The target is a STAS domain-containing protein from Planctomycetaceae: MYSCNKQGAISIIEGTDALALDYLEEIGGLFDECLNSGQPKIVFSFKNTPLVDSAGLEWLLDALEKCLISGGNLKLAAPNPLCEDILRITGFLSRFEVYPDTLSAVGSYTR

The starting binder is a nanobody: EVQLVESGGGVVQPGGSLRLSCVASRIIFSKRVFAWYRQTPGNQRDWLATISPGGYTAYADSVKGRFTVSRDNAKNTVYLQMNSLRPEDTALYYCRDWLNGYWGQGTLVTVSS

Structure prediction before any mutation:
Amino acid sequence: MYSCNKQGAISIIEGTDALALDYLEEIGGLFDECLNSGQPKIVFSFKNTPLVDSAGLEWLLDALEKCLISGGNLKLAAPNPLCEDILRITGFLSRFEVYPDTLSAVGSYTR
Amino acid sequence: EVQLVESGGGVVQPGGSLRLSCVASRIIFSKRVFAWYRQTPGNQRDWLATISPGGYTAYADSVKGRFTVSRDNAKNTVYLQMNSLRPEDTALYYCRDWLNGYWGQGTLVTVSS
């Protein structure tokens, strides 16, 4: 299950399910609501996300592109060691801003 | 191109243990993520466990505490240690190159008295 919470202009997407094929429709729907006219400021929090598969990784790249085209960004927060290792070996740590916790990622938009 | 070969399946009594092996070839094993799945007749393959290059793991709730995934990079081998086996663990067990989608051919585990 995923949800989106707002802190000012910043949207935080997080959930307890894997970032994986079976959940991408739900996640995509939440993301689309955050992707408004203007400059989207989105954080995807891995705080309670146990795992990511190749479909989830591809979704992150597509979502980042959508944010960047609109002058915004998509930042990642709080990956557990398994997810971080997956992000590392796939080169995602060089493509995204990744923060150790959700508050740090949110704070990066106000600096 | 990737070759994954599972072994170690067999017949075991309830409460018993087995260790499955998956030998991988034609890849840089130390950089790959592997998973174990199982399949019963007429059903989809069920995810059981995943292990990253750094040795970090995740497990399905149905096997937490009973199954342990591990890897030996020197032997290009992934293991599944299965303890406290139950009749419902009877299945064909597959290893998978997680991010690239390649499957082994499977090894049969039968738990019966």
């Amino acid at each position: 299950m995923y949800s989106c919470n707002k802190q000012g202009a910043i949207s935080i997407i997080e959930g307890t399910d894997a970032l994986a094929l079976d959940y991408l429709e739900e996640i995509g729907g939440l993301f689309d609501e955050c992707l408004n006219s203007g400059q989207p400021k989105i954080v995807f929090s891995f705080k309670n996300t146990p795992l990511v598969d190749s479909a989830g990784l591809e979704w992150l790249l597509d979502a980042l592109e959508k944010c960047l085209i609109s002058g915004g960004n998509l930042k990642l927060a709080a990956p557990n060691p398994l997810c971080e290792d997956i992000l590392r070996i796939t080169g995602f740590l060089s493509r995204f801003e990744v923060y150790p916790d959700t508050l740090s990622a949110v704070g990066s938009y106000t600096r | 191109e990737v070759q994954l070969v599972e072994s170690g399946g067999g017949v075991v009594q309830p409460g018993g243990s087995l260790r499955l092996s998956c030998v991988a070839s034609r890849i840089i094993f130390s950089k790959r993520v592997f998973a174990w799945y199982r399949q019963t007749p007429g059903n989809q393959r069920d995810w059981l466990a995943t292990i990253s290059p750094g040795g970090y793991t995740a497990y399905a709730d149905s096997v937490k505490g009973r199954f342990t995934v591990s890897r030996d990079n020197a032997k290009n081998t992934v293991y599944l240690q299965m303890n406290s086996l139950r009749p419902e663990d009877t299945a064909l067990y597959y290893c998978r190159d997680w991010l690239n989608g390649y499957w082994g051919q499977g090894t049969l585990v039968t738990v019966s008295s």

Residues are numbered sequentially along each chain, not by an antibody scheme. All structures and changes in binding here are predictions, not measurements.

The site on the target combines a loop, P50 to D53, with helical residues including S54, L57, P81, L82, D85, I86, R88 and I89. At the start, the binder's W47, T50 and W98 gather around target L51, and its L99 rests against target D53, S54 and I86. The binder's CDR2 loop, through S52, P53, G54 and Y56, covers the target from P81 to I89. Each mutant is made from the working design, the best so far, and compared with it.

## Mutant 1: K31Q and G54R

What happens with K31Q in the binder's CDR1 and G54R in CDR2?

Result: The modelled interaction gets stronger, and both mutations enter the working design. Residue 31 only grazes target I89, before and after. R54 keeps glycine's backbone hydrogen bond to target D85, adds a salt bridge to it, and packs against target R88 despite their like charges. The salt bridge may help, but neither mutation is tested alone.

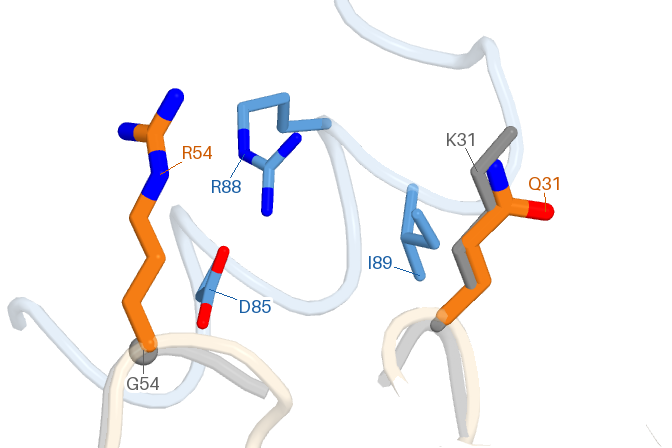
G54R and K31Q near target D85, R88 and I89, with old side chains gray, new ones orange and target residues blue. Here and below, any dashes link polar atoms that lie close in one sampled model; some don't hold up in repeat predictions, and the text doesn't count them.

## Mutant 2: P53N and W98H

How does the binder fare with P53N in CDR2 and W98H in CDR3?

Result: It ranks worse. H98 keeps tryptophan's contacts with the target loop, but N53 only skims target I89, where proline packed. Binder R54 also loses its backbone hydrogen bond to target D85. Either mutation could be responsible.

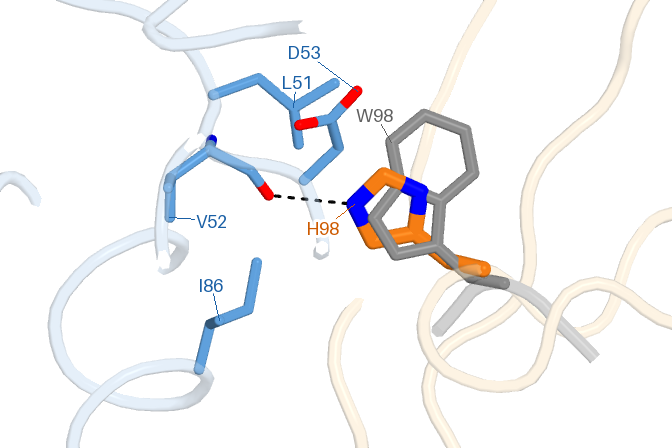
W98H beside target L51, V52, D53 and I86.

## Mutant 3: R54G and Y56F

What if CDR2 takes R54G together with Y56F?

Result: Predicted affinity is about the same, so the working design stays. F56 lies against target P81, L82 and D85 as tyrosine did, suggesting the hydroxyl is dispensable. G54 gives up the salt bridge but retains the backbone hydrogen bond to target D85. Unless the mutations offset each other, that salt bridge is not essential.

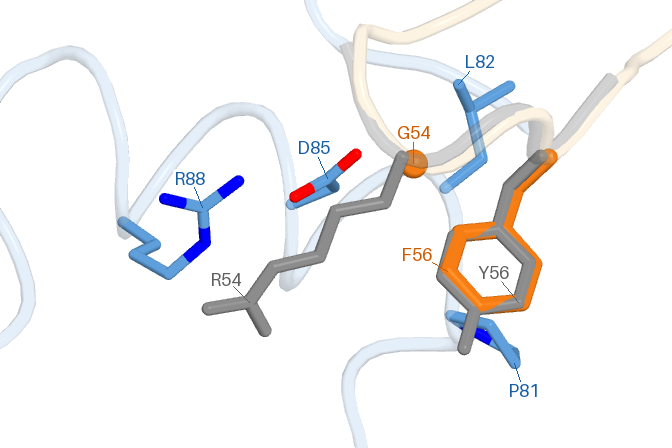
Y56F and R54G with target P81, L82, D85 and R88.

## Mutant 4: Y56M

What does Y56M, a flexible hydrophobic chain in place of a CDR2 ring, do?

Result: Predicted affinity decreases sharply. M56 still reaches target P81 and L82 but no longer packs against D85. A flat ring probably covers this helical surface better than a thin chain.

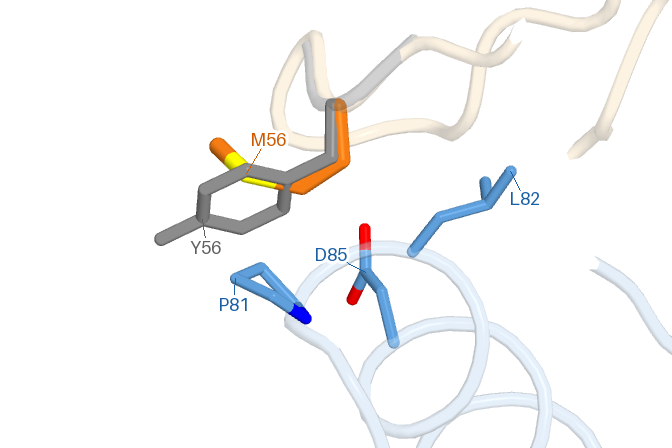
Y56M against target P81, L82 and D85.

## Mutant 5: S52D and W98T

How do S52D in CDR2 and W98T in CDR3 affect the binder?

Result: The mutant ranks far worse, with no reliable placement on the target. Binder S52 had hydrogen-bonded to target D85, where aspartate would set two negative charges together. Threonine would cover much less of target L51 and D53 than tryptophan. Both are plausible causes.

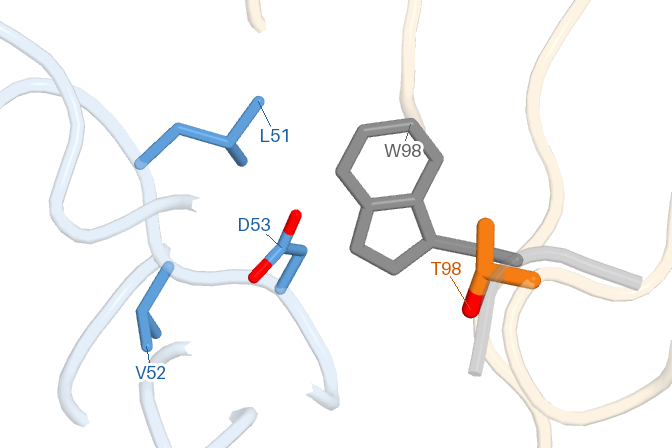
W98T laid onto the earlier design's pose, near target L51, V52 and D53.

## Mutant 6: V33F

What comes of enlarging a CDR1 side chain with V33F?

Result: The modelled interaction gets much weaker, and the binding pose becomes uncertain. Binder V33 only brushed target I86, but light contact need not mean spare room. The ring may crowd the interface or the binder's own loops.

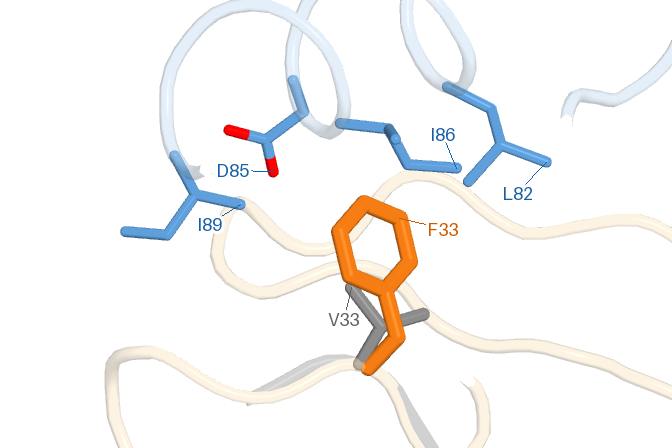
V33F overlaid on the earlier pose, with target L82, D85, I86 and I89.

## Mutant 7: S52Q and L99E

What about S52Q in CDR2 paired with L99E in CDR3?

Result: Predicted affinity decreases steeply, and no dependable pose emerges. Binder L99 had packed against target D53, S54 and I86, so glutamate would bring negative charge beside both an acid and a hydrophobic side chain. Glutamine may also be too long for serine's place next to target D85.

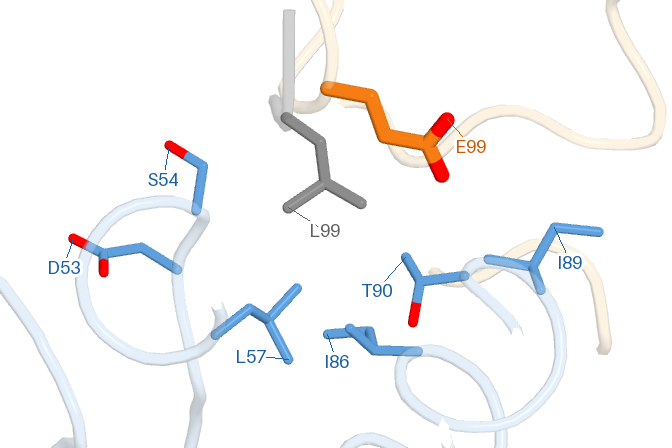
L99E placed on the earlier pose, among target D53, S54, L57, I86, I89 and T90.

## Mutant 8: Y56R

How does a positive charge in CDR2, from Y56R, compare?

Result: It ranks far worse. R56 touches target P81, L82 and D85 just as tyrosine did, with no salt bridge appearing, so its contacts do not explain the drop. As with methionine, the missing ring may be what matters.

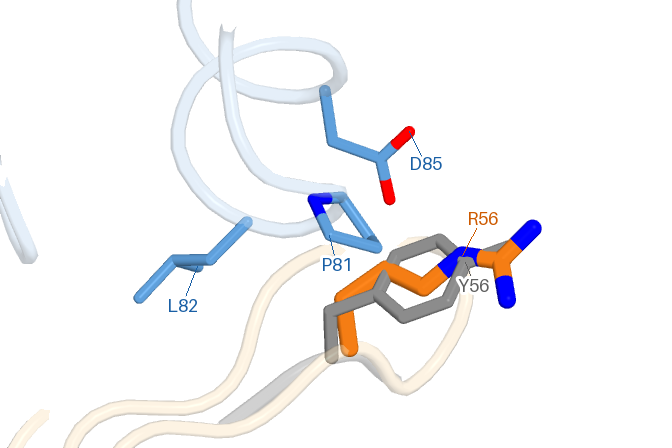
Y56R beside target P81, L82 and D85.

## Mutant 9: V33M and T57W

What follows from V33M in CDR1 plus T57W in CDR2?

Result: The modelled interaction gets far weaker, leaving no trustworthy pose. The original residues only grazed the target, V33 at I86 and T57 at L82. Crowding at binder position 33 would fit V33F too, though the tryptophan could also be at fault.

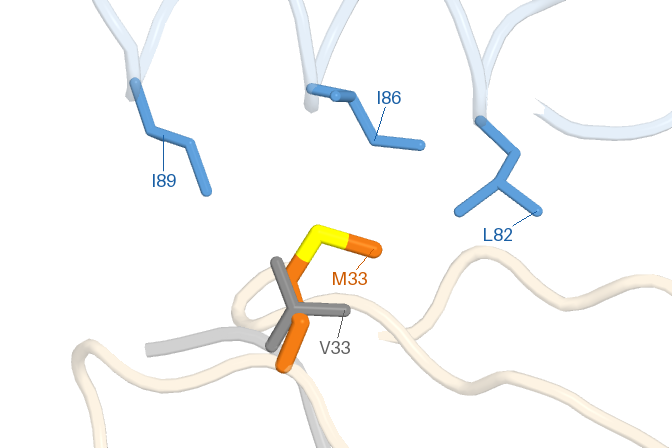
V33M near target L82, I86 and I89.

## Mutant 10: I28D and W98Y

Where do I28D in CDR1 and W98Y in CDR3 take the design?

Result: Predicted affinity increases, and both are carried forward. Binder residue 28 has no steady target contact in either form. Y98 loses tryptophan's hydrogen bond to the backbone of target V52 and packs against L51, V52 and D53. Tyrosine may fit this loop better, although an indirect effect of D28 cannot be excluded.

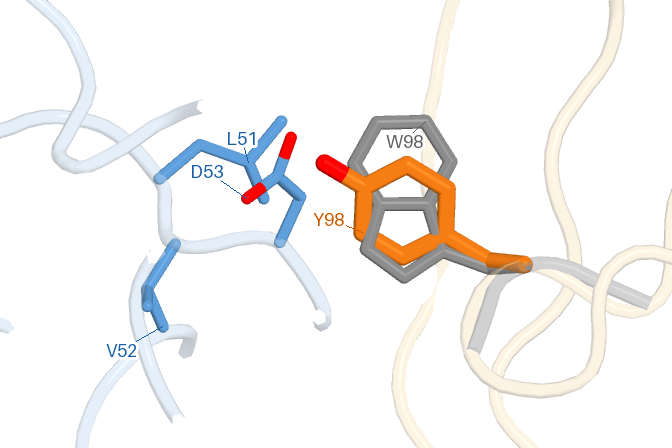
W98Y against target L51, V52 and D53.

## Mutant 11: P53S

What does P53S, which adds a hydroxyl to CDR2, change?

Result: The mutant ranks worse. S53 gains hydrogen bonds to target D85 and R88, but proline's packing on target I89 goes, as does that of binder Y56 on D85. The new bonds apparently fail to repay the lost packing or loop rigidity.

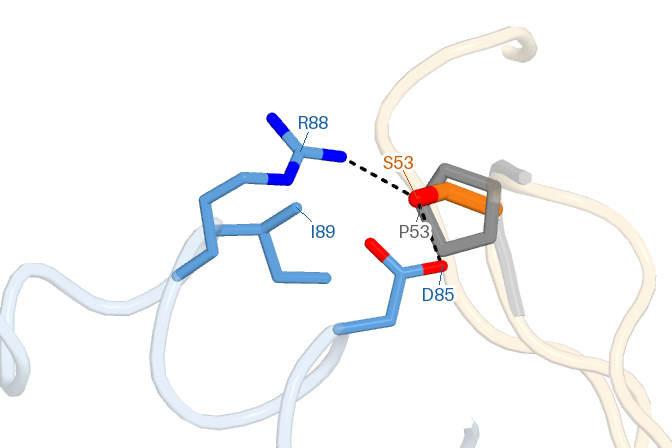
P53S with target D85, R88 and I89.

## Mutant 12: A58L

What is the effect of A58L, a larger side chain at the end of CDR2?

Result: The modelled interaction gets stronger, and L58 joins the working design. Alanine only brushed target P50 and L82, whereas leucine packs against P50 and L51. This lone mutation likely helps by burying more hydrophobic surface.

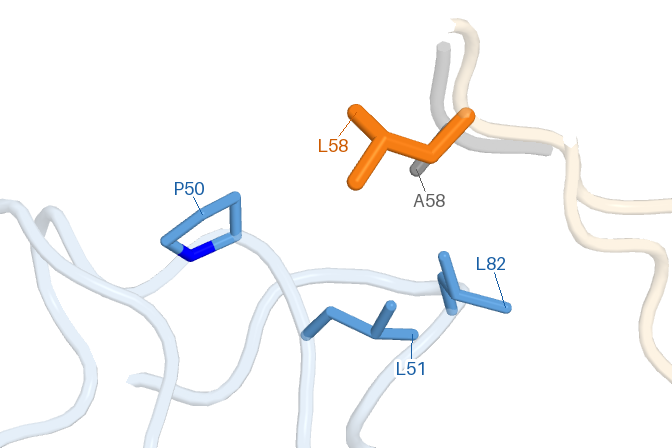
A58L near target P50, L51 and L82.

## Mutant 13: P53N and R54N

What happens with two neighbouring CDR2 asparagines, P53N and R54N?

Result: The ranking is essentially unchanged, and neither is kept. N53 packs on target D85 instead of I89, while N54 hydrogen-bonds to D85 without a salt bridge. Binder L99 picks up target I89 but lets go of D53 and L57. These exchanges may cancel, and proline is evidently replaceable in this combination.

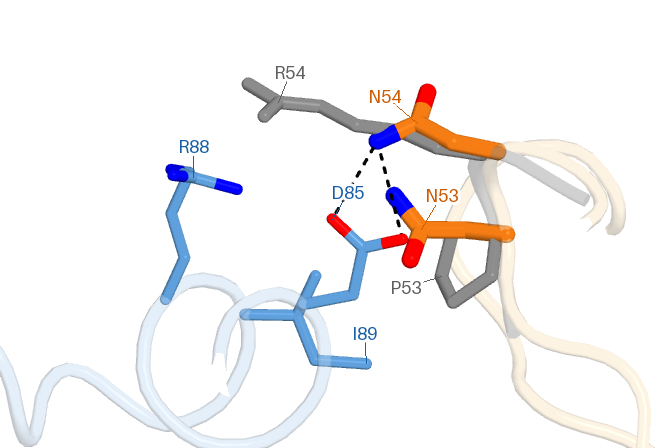
R54N and P53N beside target D85, R88 and I89.

## Mutant 14: P53R

How does CDR2 respond to P53R?

Result: Predicted affinity decreases greatly, and the binder has no convincing pose. Proline had rested on target I89. Arginine may be too bulky there, and its charge would lie near target R88 and binder R54.

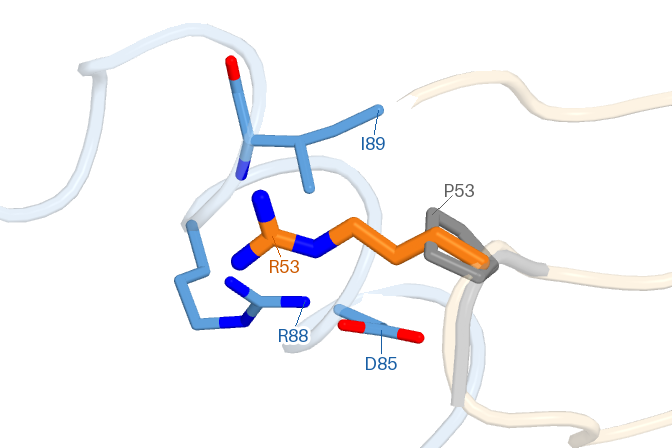
P53R superimposed on the earlier pose, with target D85, R88 and I89.

## Mutant 15: R54P and G55P

What do two prolines in CDR2, R54P and G55P, bring?

Result: The mutant ranks far worse. P54 still packs on target D85 but loses the salt bridge and, having no amide hydrogen, the backbone hydrogen bond. P55 loses glycine's faint touch on D85. The prolines may also distort the turn.

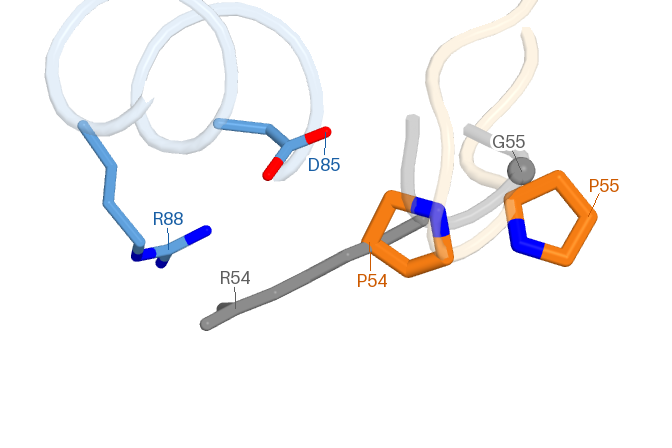
R54P and G55P near target D85 and R88.

## Mutant 16: S52A

What if S52A removes a single hydroxyl from CDR2?

Result: The modelled interaction gets weaker. A52 still packs against target D85 but cannot hydrogen-bond to it, and binder L99 slips off target L57. This points to a useful role for the serine's hydrogen bond.

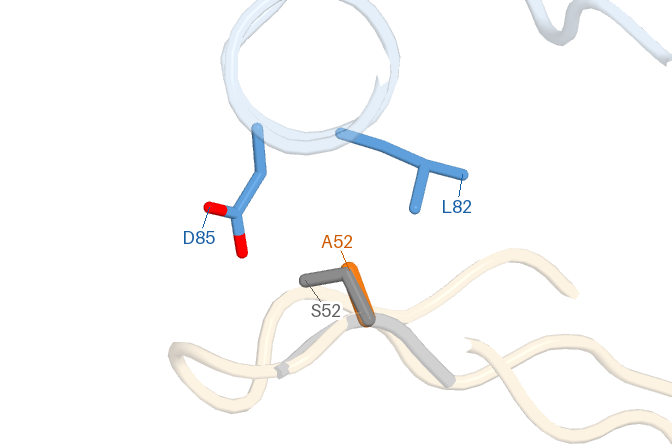
S52A beside target L82 and D85.

## Mutant 17: S52Y and L58G

How does CDR2 fare with S52Y and L58G together?

Result: It ranks far worse, without a credible pose. Tyrosine probably overfills serine's space by target D85, and glycine removes the side chain that packed on target P50 and L51. Their effects cannot be separated.

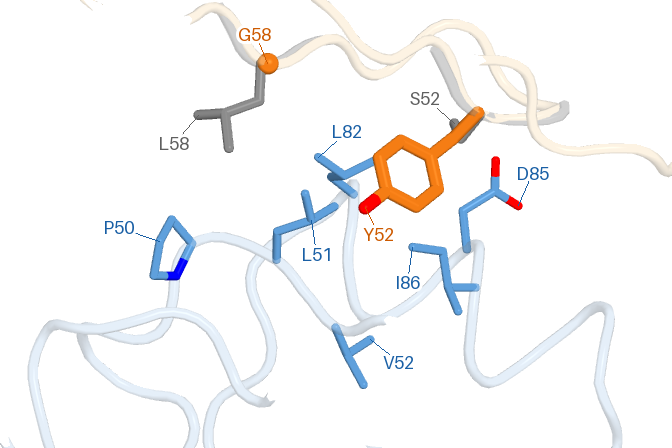
S52Y and L58G laid onto the earlier pose, with target P50, L51, V52, L82, D85 and I86.

## Mutant 18: Y56Q

What does a neutral polar chain in CDR2, from Y56Q, do?

Result: Predicted affinity decreases. Q56 holds on to target P81 and L82 but loses D85, and binder T50 leaves target L51. This again suggests that position 56 suits an aromatic ring.

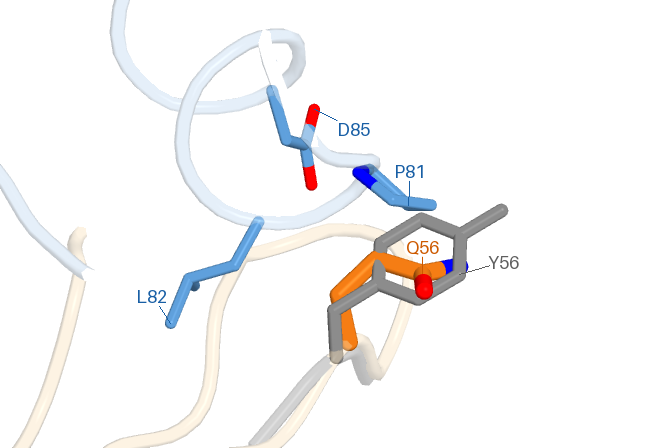
Y56Q against target P81, L82 and D85.

## Mutant 19: P53R and L58F

What happens when CDR2 combines P53R with L58F?

Result: The modelled interaction gets much weaker, and the pose cannot be trusted. P53R had this effect alone, so the mutant says little about whether phenylalanine could replace leucine against target P50 and L51.

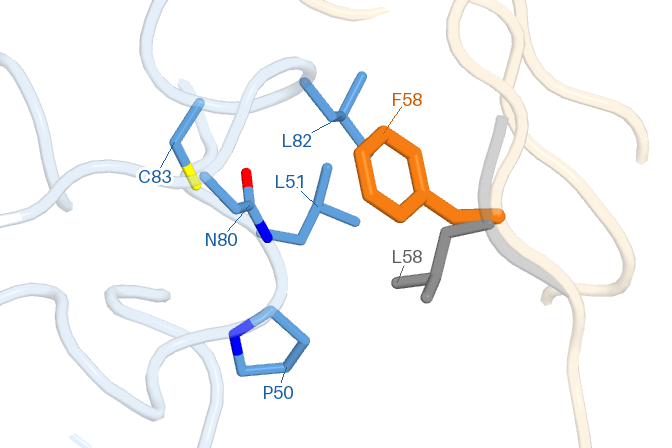
L58F overlaid on the earlier pose, near target P50, L51, N80, L82 and C83.

## What this target wants

The best design is mutant 12, which carries I28D, K31Q, G54R, A58L and W98Y. It ranks far better than the start and has a confidently predicted interface.

Its sequence is: EVQLVESGGGVVQPGGSLRLSCVASRIDFSQRVFAWYRQTPGNQRDWLATISPRGYTLYADSVKGRFTVSRDNAKNTVYLQMNSLRPEDTALYYCRDYLNGYWGQGTLVTVSS

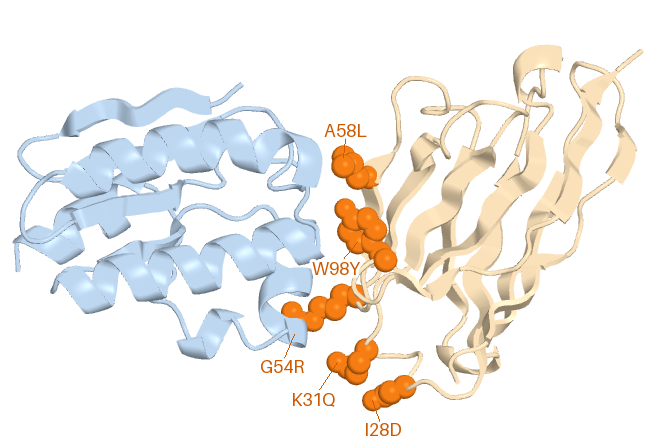
The final complex, with the target pale blue, the binder pale orange and side chains that differ from the start as orange spheres.

The predictions favor hydrophobic packing around target P50 and L51. Binder W47 and T50 meet L51, leucine at 58 reaches both, and tyrosine at 98 covers L51 and D53. Binder L99 lies against target D53, S54, L57 and I86, though it is never changed alone.

Around target D85, they favor a small hydrogen-bonding serine at binder position 52 and an aromatic ring at 56 that also spans target P81 and L82. Proline at 53 supplies packing on target I89. Position 54 appears to need a hydrogen bond to D85 more than a charge, since glycine and asparagine each hold level with arginine in paired mutants.

The predictions argue against bulk at binder position 33, arginine at 53 and flexible chains at 56. Paired mutants also caution, less conclusively, against large or acidic residues at 52, threonine at 98, glutamate at 99, and prolines at 54 and 55.